Designing a nanobody against a bacterial methyltransferase

The binder covers a patch made of a helix, a neighbouring strand and the surrounding loops on a bacterial class I SAM-dependent methyltransferase. Every structure and outcome here comes from computer prediction, with nothing measured in a laboratory.

Target sequence: MSVIFDLQRMPLPDQSIDMVICNHVLEHVEDDRIAMAEILRVLKPGAAALLQAPIAAHEAETIEDPSVTDPAEREQRFGQDDHVRLYGQDYASRLRNAGFDLDCVKWTEQPELFGGAPERYGLNPEEILFLGKKPREAV

Starting nanobody: QVQLVESGGGLVQVGGSLRLSCVVSGSISKLDDMGWYRQAPGKRREMVADIYNRGSTQYAGSVKGRFTISRDNAKKTSYLQMNNVKPEDTGVYYCRLDDYKVYWGQGTQVTVSS

Predicted starting complex, target first:
């Protein structure tokens, strides 16, 4: 993973980006709600972000504790020494609460997204994609 | 207020079949994602099956090919068809609804006997 900008404060204009790929990033970010708001800010209305993250099958709710800074404690609590949260089965709800119009689909049901070659993007055919769209202006 | 009510649990013989139902009642903006989870004695709660807002499904490896999740949005209901059940399928089965908030049912017991 390589991040040039602070995802919590991107130097990009409002409604300027046609697509964001934010795979396996949010579990590292100190405040994922701020990062999600920034992604939504820079997206054009109707544009999408791909928001994949590791999800713990056994956790009904996300575990996060910003006071934990010790790498060994992070690994014990979050599964990896540079993670600050372990997303649970509430991940989709968190994305929707942030304001995304979220579709959870298999890539095989959306072949036009990746030209039919998901392995070029490291995607498993069985994987559910978290495709978050910025809502268009609502009536 | 939103309530989830599971039904259809009970005793089933190894190799048998059982169908669980979960009815959503109350005011809800959307029926986005629905799922079934289970908890065996002394174990953590685990995902069994999810069915997403556009109809895609995902299953735990231990149940793939044996269990089928489905939904009827007009009836605000999800179903879990359990075929060829095994002793390790014993546990309390919970319905989940994911919208802007995650809702859980109170659970229904499934016991697989030999």
């Amino acid at each position: 993973m390589s991040v040039i900008f602070d995802l919590q404060r991107m130097p990009l204009p409002d409604q300027s980006i046609d697509m964001v790929i934010c795979n396996h990033v949010l579990e590292h970010v100190e405040d994922d709600r701020i990062a999600m708001a920034e992604i939504l800010r820079v997206l054009k209305p109707g544009a999408a972000a791909l928001l994949q993250a590791p999800i713990a099958a056994h956790e009904a709710e996300t575990i996060e504790d910003p006071s934990v800074t010790d790498p060994a404690e992070r690994e014990q609590r979050f599964g990896q020494d540079d993670h600050v949260r372990l997303y649970g089965q509430d991940y989709a709800s968190r994305l929707r609460n942030a304001g995304f119009d979220l579709d959870c689909v298999k890539w095989t049901e959306q072949p036009e997204l990746f030209g039919g070659a998901p392995e070029r993007y490291g995607l498993n055919p069985e994987e559910i994609l978290f495709l978050g769209k910025k809502p268009r202006e609502a009536v | 207020q939103v309530q989830l009510v599971e039904s259809g649990g009970g005793l089933v013989q190894v190799g048998g079949s059982l169908r669980l139902s979960c009815v959503v009642s109350g005011s809800i903006s959307k029926l986005d994602d629905m799922g079934w989870y289970r908890q065996a004695p002394g174990k953590r709660r685990e995902m069994v099956a999810d069915i997403y807002n556009r109809g895609s499904t995902q299953y735990a490896g231990s149940v793939k090919g044996r269990f089928t999740i489905s939904r009827d949005n007009a009836k605000k209901t999800s179903y879990l068809q359990m075929n060829n059940v095994k002793p390790e399928d014993t546990g309390v089965y919970y319905c989940r609804l994911d919208d802007y908030k995650v809702y859980w049912g109170q659970g229904t017991q499934v016991t697989v006997s030999s």

Residues are numbered sequentially along each chain, without an antibody numbering scheme. Each step edits the binder and is compared with the parent, the best design so far. Both chains begin with an Arg96, so watch which is meant.

Step 1. Should Asp33Ala + Tyr52Phe + Tyr100Glu be avoided?

Result: Yes, predicted binding drops sharply, and the parent stays. In the parent, CDR1 Asp33 forms a salt bridge with target Arg96, CDR2 Tyr52 rests on target Cys104 and Ile128, and CDR3 Tyr100 lies against target Arg96. The edits remove a charge, a hydroxyl and a ring, respectively. The variant cannot be placed reliably, so the cause is unresolved.

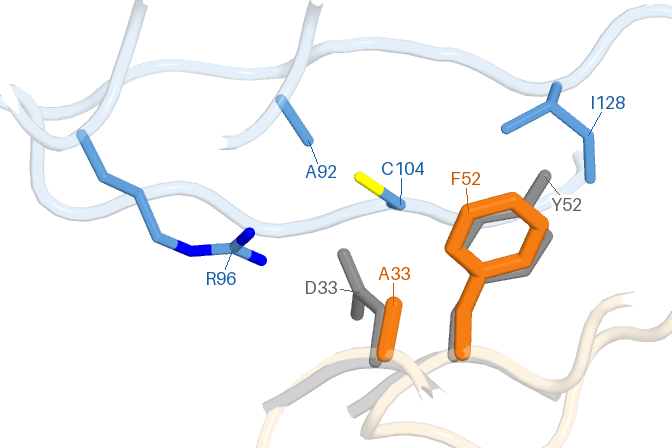
Tyr52Phe and Asp33Ala near target Arg96, Cys104 and Ile128, with old side chains gray, new ones orange and target residues blue. These views use one predicted model apiece and draw its polar contacts as dashes; the text goes by what most predictions agree on, which may be fewer bonds.

Step 2. Predict the outcome of Asp50Asn + Arg54Lys + Tyr100Gly on complex formation.

Result: Complex formation is predicted to be favoured, making this the new parent. In CDR2, Asp50 only grazed target Gln89, whereas Asn50, whose amide can donate a hydrogen bond, bonds to it as framework Tyr37 stops doing so. Lys54 still touches target Asp103, losing arginine's salt bridge but also its possibly repulsive approach to target Lys133. Gly100 keeps the backbone hydrogen bonds to target Ser93 and Asn97, suggesting that the ring is dispensable.

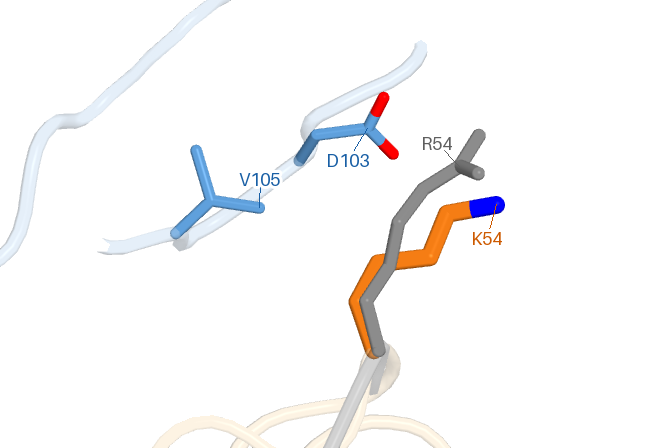
Arg54Lys beside target Asp103 and Val105.

Step 3. How would binding shift if the binder took on Ser56Tyr + Thr57Val + Lys101Arg?

Result: It would likely weaken greatly, so the edits are dropped. CDR2 Ser56 hydrogen-bonded to target Glu109 and the Lys106 backbone, Thr57 bonded to target Lys106 through its own backbone, and CDR3 Lys101 merely brushed target Ser93. No dependable arrangement emerges for the variant, but a bulky tyrosine might crowd this closely fitted segment.

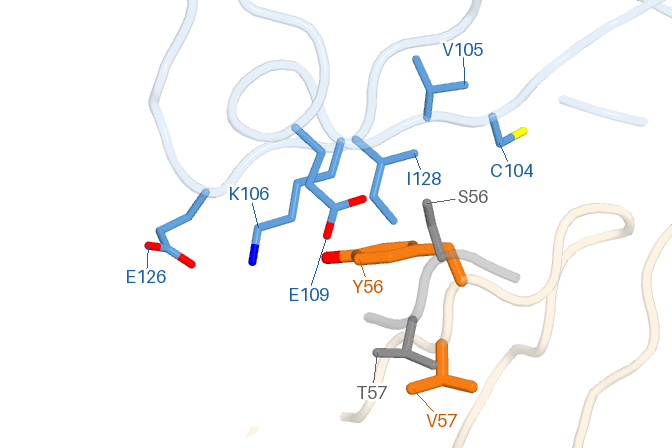
Ser56Tyr and Thr57Val near target Lys106 and Glu109.

Step 4. Should Tyr52Asp + Thr57His + Asp98Val be avoided?

Result: Yes, modelled binding falls steeply, and the parent stands. Asp52 puts a charge where a ring covered nonpolar target Cys104 and Ile128. Val98 in CDR3 cannot replace aspartate's hydrogen bond to the target Ser93 backbone, and His57 adds bulk at the link to target Lys106. Any of these could matter, as the variant's position is uncertain.

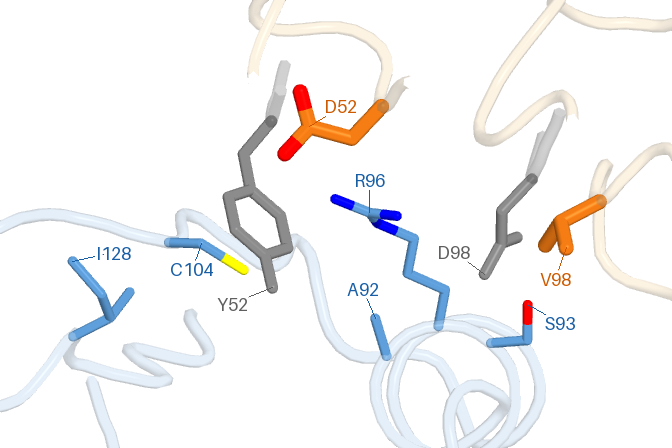
Asp98Val and Tyr52Asp near target Ser93, Cys104 and Ile128.

Step 5. Predict the outcome of Lys30Arg + Asn53Asp on complex formation.

Result: The prediction favours the complex, and both edits carry forward. CDR1 Lys30 had no steady partner, but the longer Arg30 hydrogen-bonds to target Asn97. CDR2 Asn53 hardly met target Arg96, whereas negative Asp53 forms a salt bridge with it, while binder Asp32 loses its own. Framework Glu46 and Met47 also gain contact with target His58, although Tyr37 and binder Arg96 lose interactions with target Gln89.

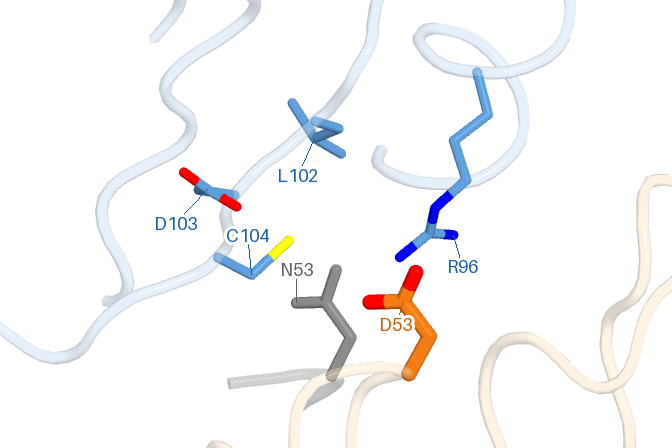
Asn53Asp near target Arg96 and Leu102.

Step 6. How would binding shift with Asp32His + Asp33Ser + Tyr52Asp?

Result: It would probably be far weaker, leaving the parent in place. CDR1 loses the acids that face target Arg96, and position 52 loses the ring lying on target Ala92, Cys104 and Ile128. Both charge pairing and nonpolar packing plausibly suffer, though the prediction settles on no clear complex.

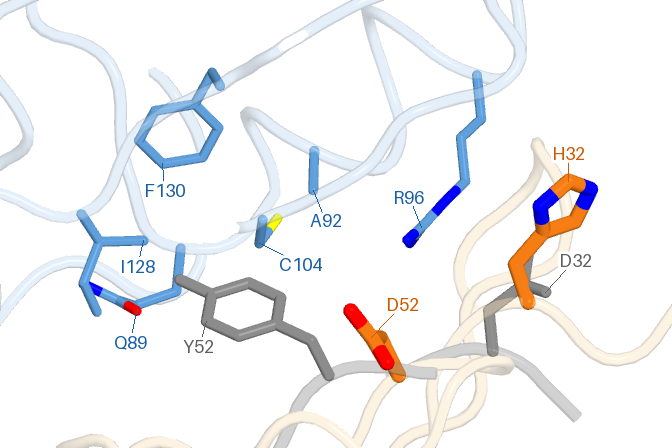
Tyr52Asp and Asp32His near target Ala92, Arg96, Cys104 and Ile128.

Step 7. Should Asn50Asp + Ser56Ile + Val102Leu be avoided?

Result: Yes, predicted binding drops, so none is kept. Asp50 gives up the hydrogen bond to target Gln89, which fits a preference for the amide. Ile56 trades serine's bond to the target Cys104 backbone for packing against Lys106, and CDR3 Leu102 touches target Glu61 as valine did. Binder Glu46 and Met47 also lose their hold on target His58.

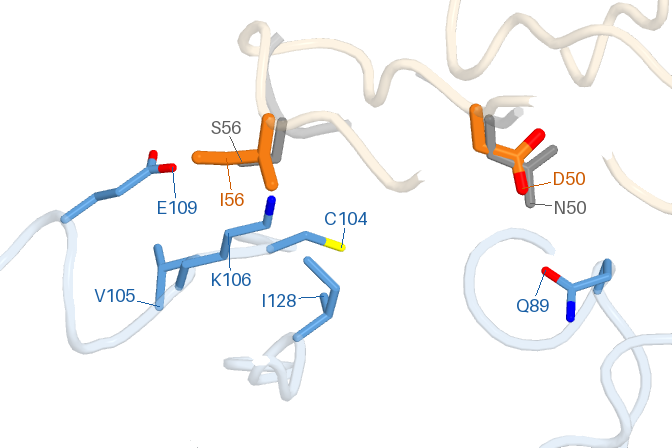
Ser56Ile and Asn50Asp near target Lys106 and Gln89.

Step 8. Predict the outcome of Lys54Met + Gln58Trp + Arg96Ser on complex formation.

Result: Complex formation is predicted to be strongly disfavoured, and the parent remains. Neutral methionine cannot keep the salt bridge that Lys54 now makes with target Asp103. In CDR2, a large tryptophan replaces a glutamine that skimmed target Gln89 and Ile128. In CDR3, serine replaces an arginine that reached target Gln89 and the Ala60 backbone. With no trustworthy placement, these effects cannot be separated.

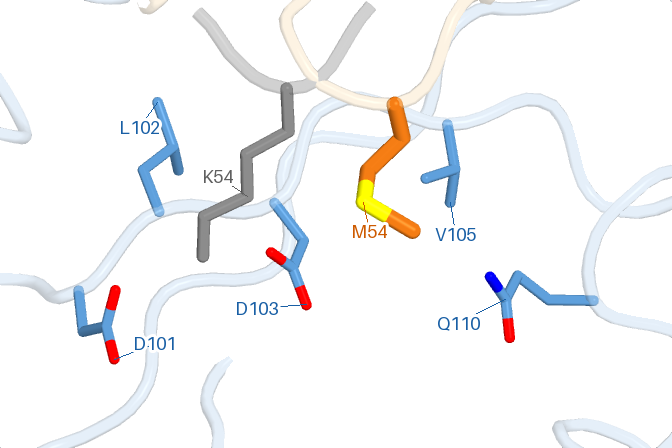
Lys54Met near target Asp101 and Asp103.

Step 9. How would binding shift with Gln58Leu + Asp99Gln?

Result: It would likely weaken, so the pair is set aside. Leu58 packs against target Ile128 more closely than glutamine did, and CDR3 position 99 has no lasting contact either way. These local changes do not explain the decline, but elsewhere binder Asp32, Glu46 and Met47 lose packing on target Arg96, His58 and Ala57, respectively.

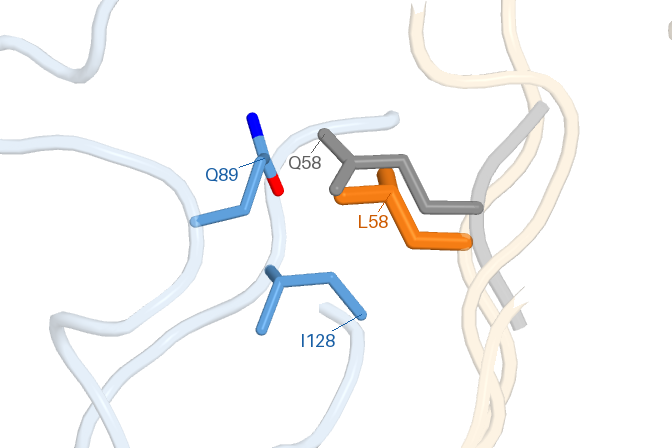
Gln58Leu beside target Gln89 and Ile128.

Step 10. Should Ser56Val + Gln58Leu + Arg96Leu be avoided?

Result: No, they boost predicted binding and give the new parent. Val56 exchanges serine's bond to the target Cys104 backbone for packing on Lys106, whose long hydrocarbon stem can suit a nonpolar neighbour. Leu58 only skims target Gln89 and Ile128. Leu96 gives up arginine's contacts and just brushes target Ala60. The contacts do not readily explain the gain, especially as Ile56 packed similarly in step 7.

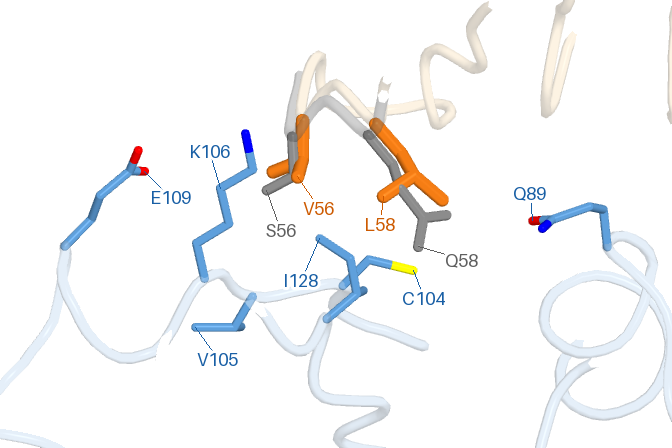
Ser56Val and Gln58Leu near target Lys106, Gln89 and Ile128.

Step 11. Predict the outcome of Asp32Glu + Asn50Thr + Leu58Arg on complex formation.

Result: The complex is predicted to be heavily disfavoured, and the parent is retained. The longer Glu32 gains a salt bridge with target Arg96, and Arg58 lies against target Ile128. However, Thr50 loses the hydrogen bond to target Gln89, and binder Arg30 and Gly100 both let go of target Asn97. Those losses may outweigh the new charge pair.

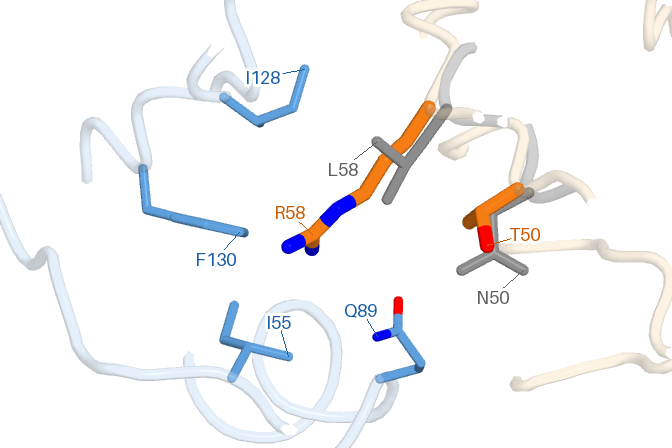
Leu58Arg and Asn50Thr near target Ile128 and Gln89.

Step 12. How would binding shift with Tyr52Val + Leu58Met + Leu96Thr?

Result: It would probably weaken substantially, so the parent is unchanged. Val52 retains target Cys104 but not Ala92 or Ile128, suggesting that it is too small. Met58 reaches target Ile128, while Thr96 finds no steady partner. Binder Asp53 loses its salt bridge to target Arg96, Arg30 moves near that like charge, and Gly100 releases target Asn97.

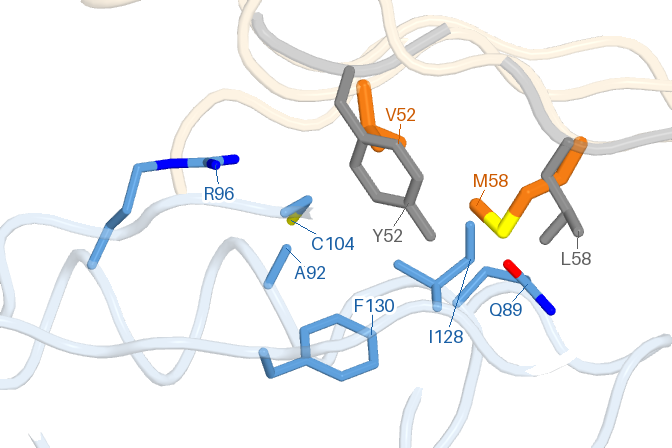
Tyr52Val and Leu58Met near target Ala92, Cys104 and Ile128.

Step 13. Should Asp33Leu + Tyr52Leu + Asp53Tyr be avoided?

Result: Yes, expected binding falls a long way, and the edits are discarded. Both acids lose their salt bridges to target Arg96: Leu33 touches target Gln89 instead, and Tyr53 packs against target Arg96 and Leu102. Leu52 keeps only target Cys104 from the ring's footprint. Binder Asp32 pairs with target Arg96 again, apparently without making up the loss.

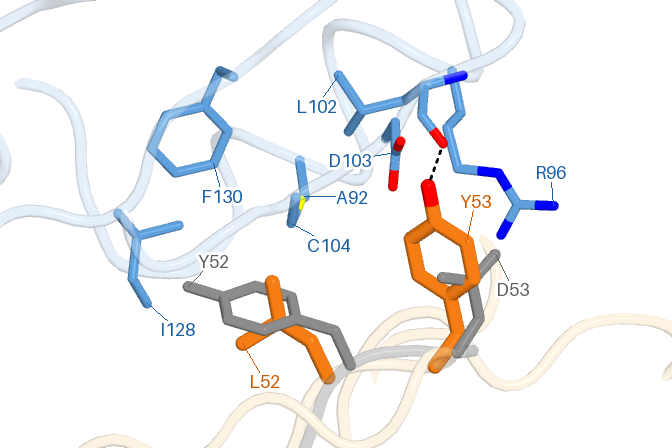
Tyr52Leu and Asp53Tyr near target Arg96, Leu102 and Cys104.

Step 14. Predict the outcome of Asp33Phe + Asn50Thr + Tyr52Phe on complex formation.

Result: Complex formation is predicted to be much less favourable, and the parent holds. Thr50 keeps the bond to target Gln89 this time, and Phe52 covers target Cys104 and Ile128 but misses Ala92. Phe33 abandons target Arg96 for Gln89, with binder Asp32 again taking up a salt bridge. Framework links to target His58 and Glu59 disappear, hinting that the binder sits differently.

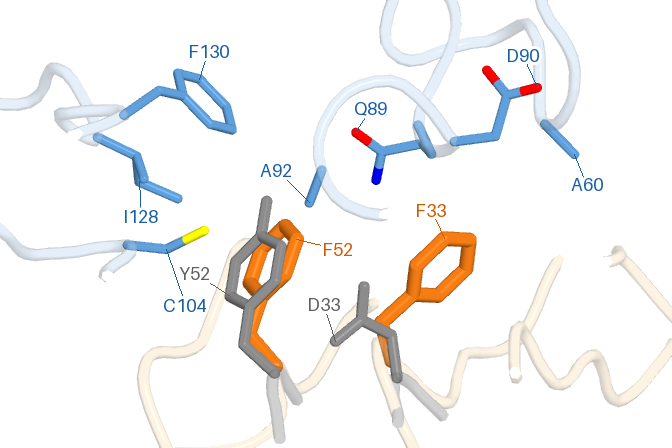
Tyr52Phe and Asp33Phe near target Gln89, Cys104 and Ile128.

Step 15. How would binding shift with Arg30His + Leu58Tyr + Gly100Ala?

Result: It would likely be much weaker, so the edits are not kept. The shorter His30 and the Ala100 backbone both lose their predecessors' hydrogen bonds to target Asn97, while Tyr58 packs on target Ile128. Releasing Asn97 is a plausible cause, but simple crowding by alanine is doubtful, since the larger Tyr100 once made that backbone bond.

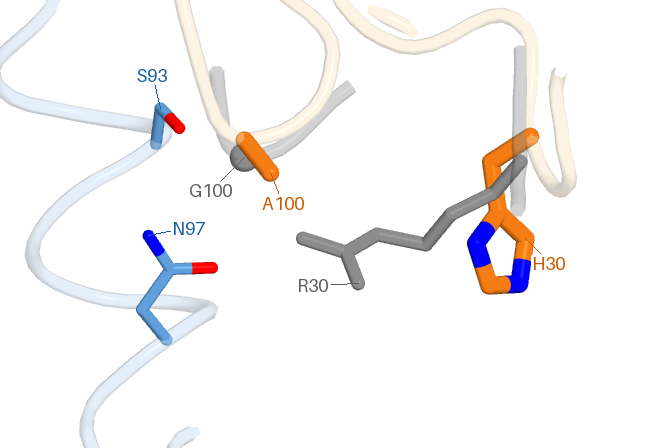
Gly100Ala and Arg30His near target Ser93 and Asn97.

The best design comes from step 10 and carries Lys30Arg + Asp50Asn + Asn53Asp + Arg54Lys + Ser56Val + Gln58Leu + Arg96Leu + Tyr100Gly. Its interface is modelled with confidence, and it is predicted to bind far better than the start.

Final nanobody: QVQLVESGGGLVQVGGSLRLSCVVSGSISRLDDMGWYRQAPGKRREMVANIYDKGVTLYAGSVKGRFTISRDNAKKTSYLQMNNVKPEDTGVYYCLLDDGKVYWGQGTQVTVSS

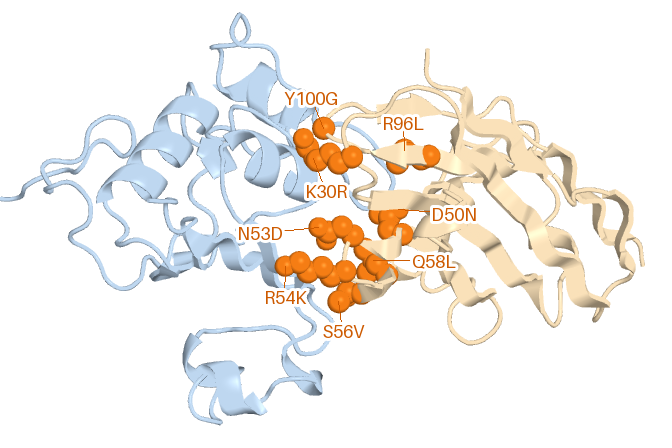
The final complex, with the target pale blue, the binder pale orange and side chains that differ from the start as orange spheres.

What does this target want? Because the edits came in groups, each preference is an inference. At the helix, the predictions favour acids at binder positions 33 and 53 for target Arg96, and hydrogen bonds from Arg30 and the Gly100 backbone to target Asn97 and from Asp98 to target Ser93. Nearby, they favour Asn50 for target Gln89 and Tyr52 across target Ala92, Cys104 and Ile128.

Along the strand, they favour positive Lys54 for target Asp101 and Asp103, with compact Val56 and the Thr57 backbone against target Lys106. Leucine is accepted at binder positions 58 and 96. The framework contributes too: Arg44 pairs with target Glu59, Glu46 and Met47 meet target His58, and Tyr37 and Trp104 rest on target Ala60.

The predictions discourage replacing Tyr52 or Asp33, although Asp33 never changed without Tyr52. They also discourage giving up bonds to target Asn97, or adding packing on target Ile128 from position 58 at the expense of contacts elsewhere.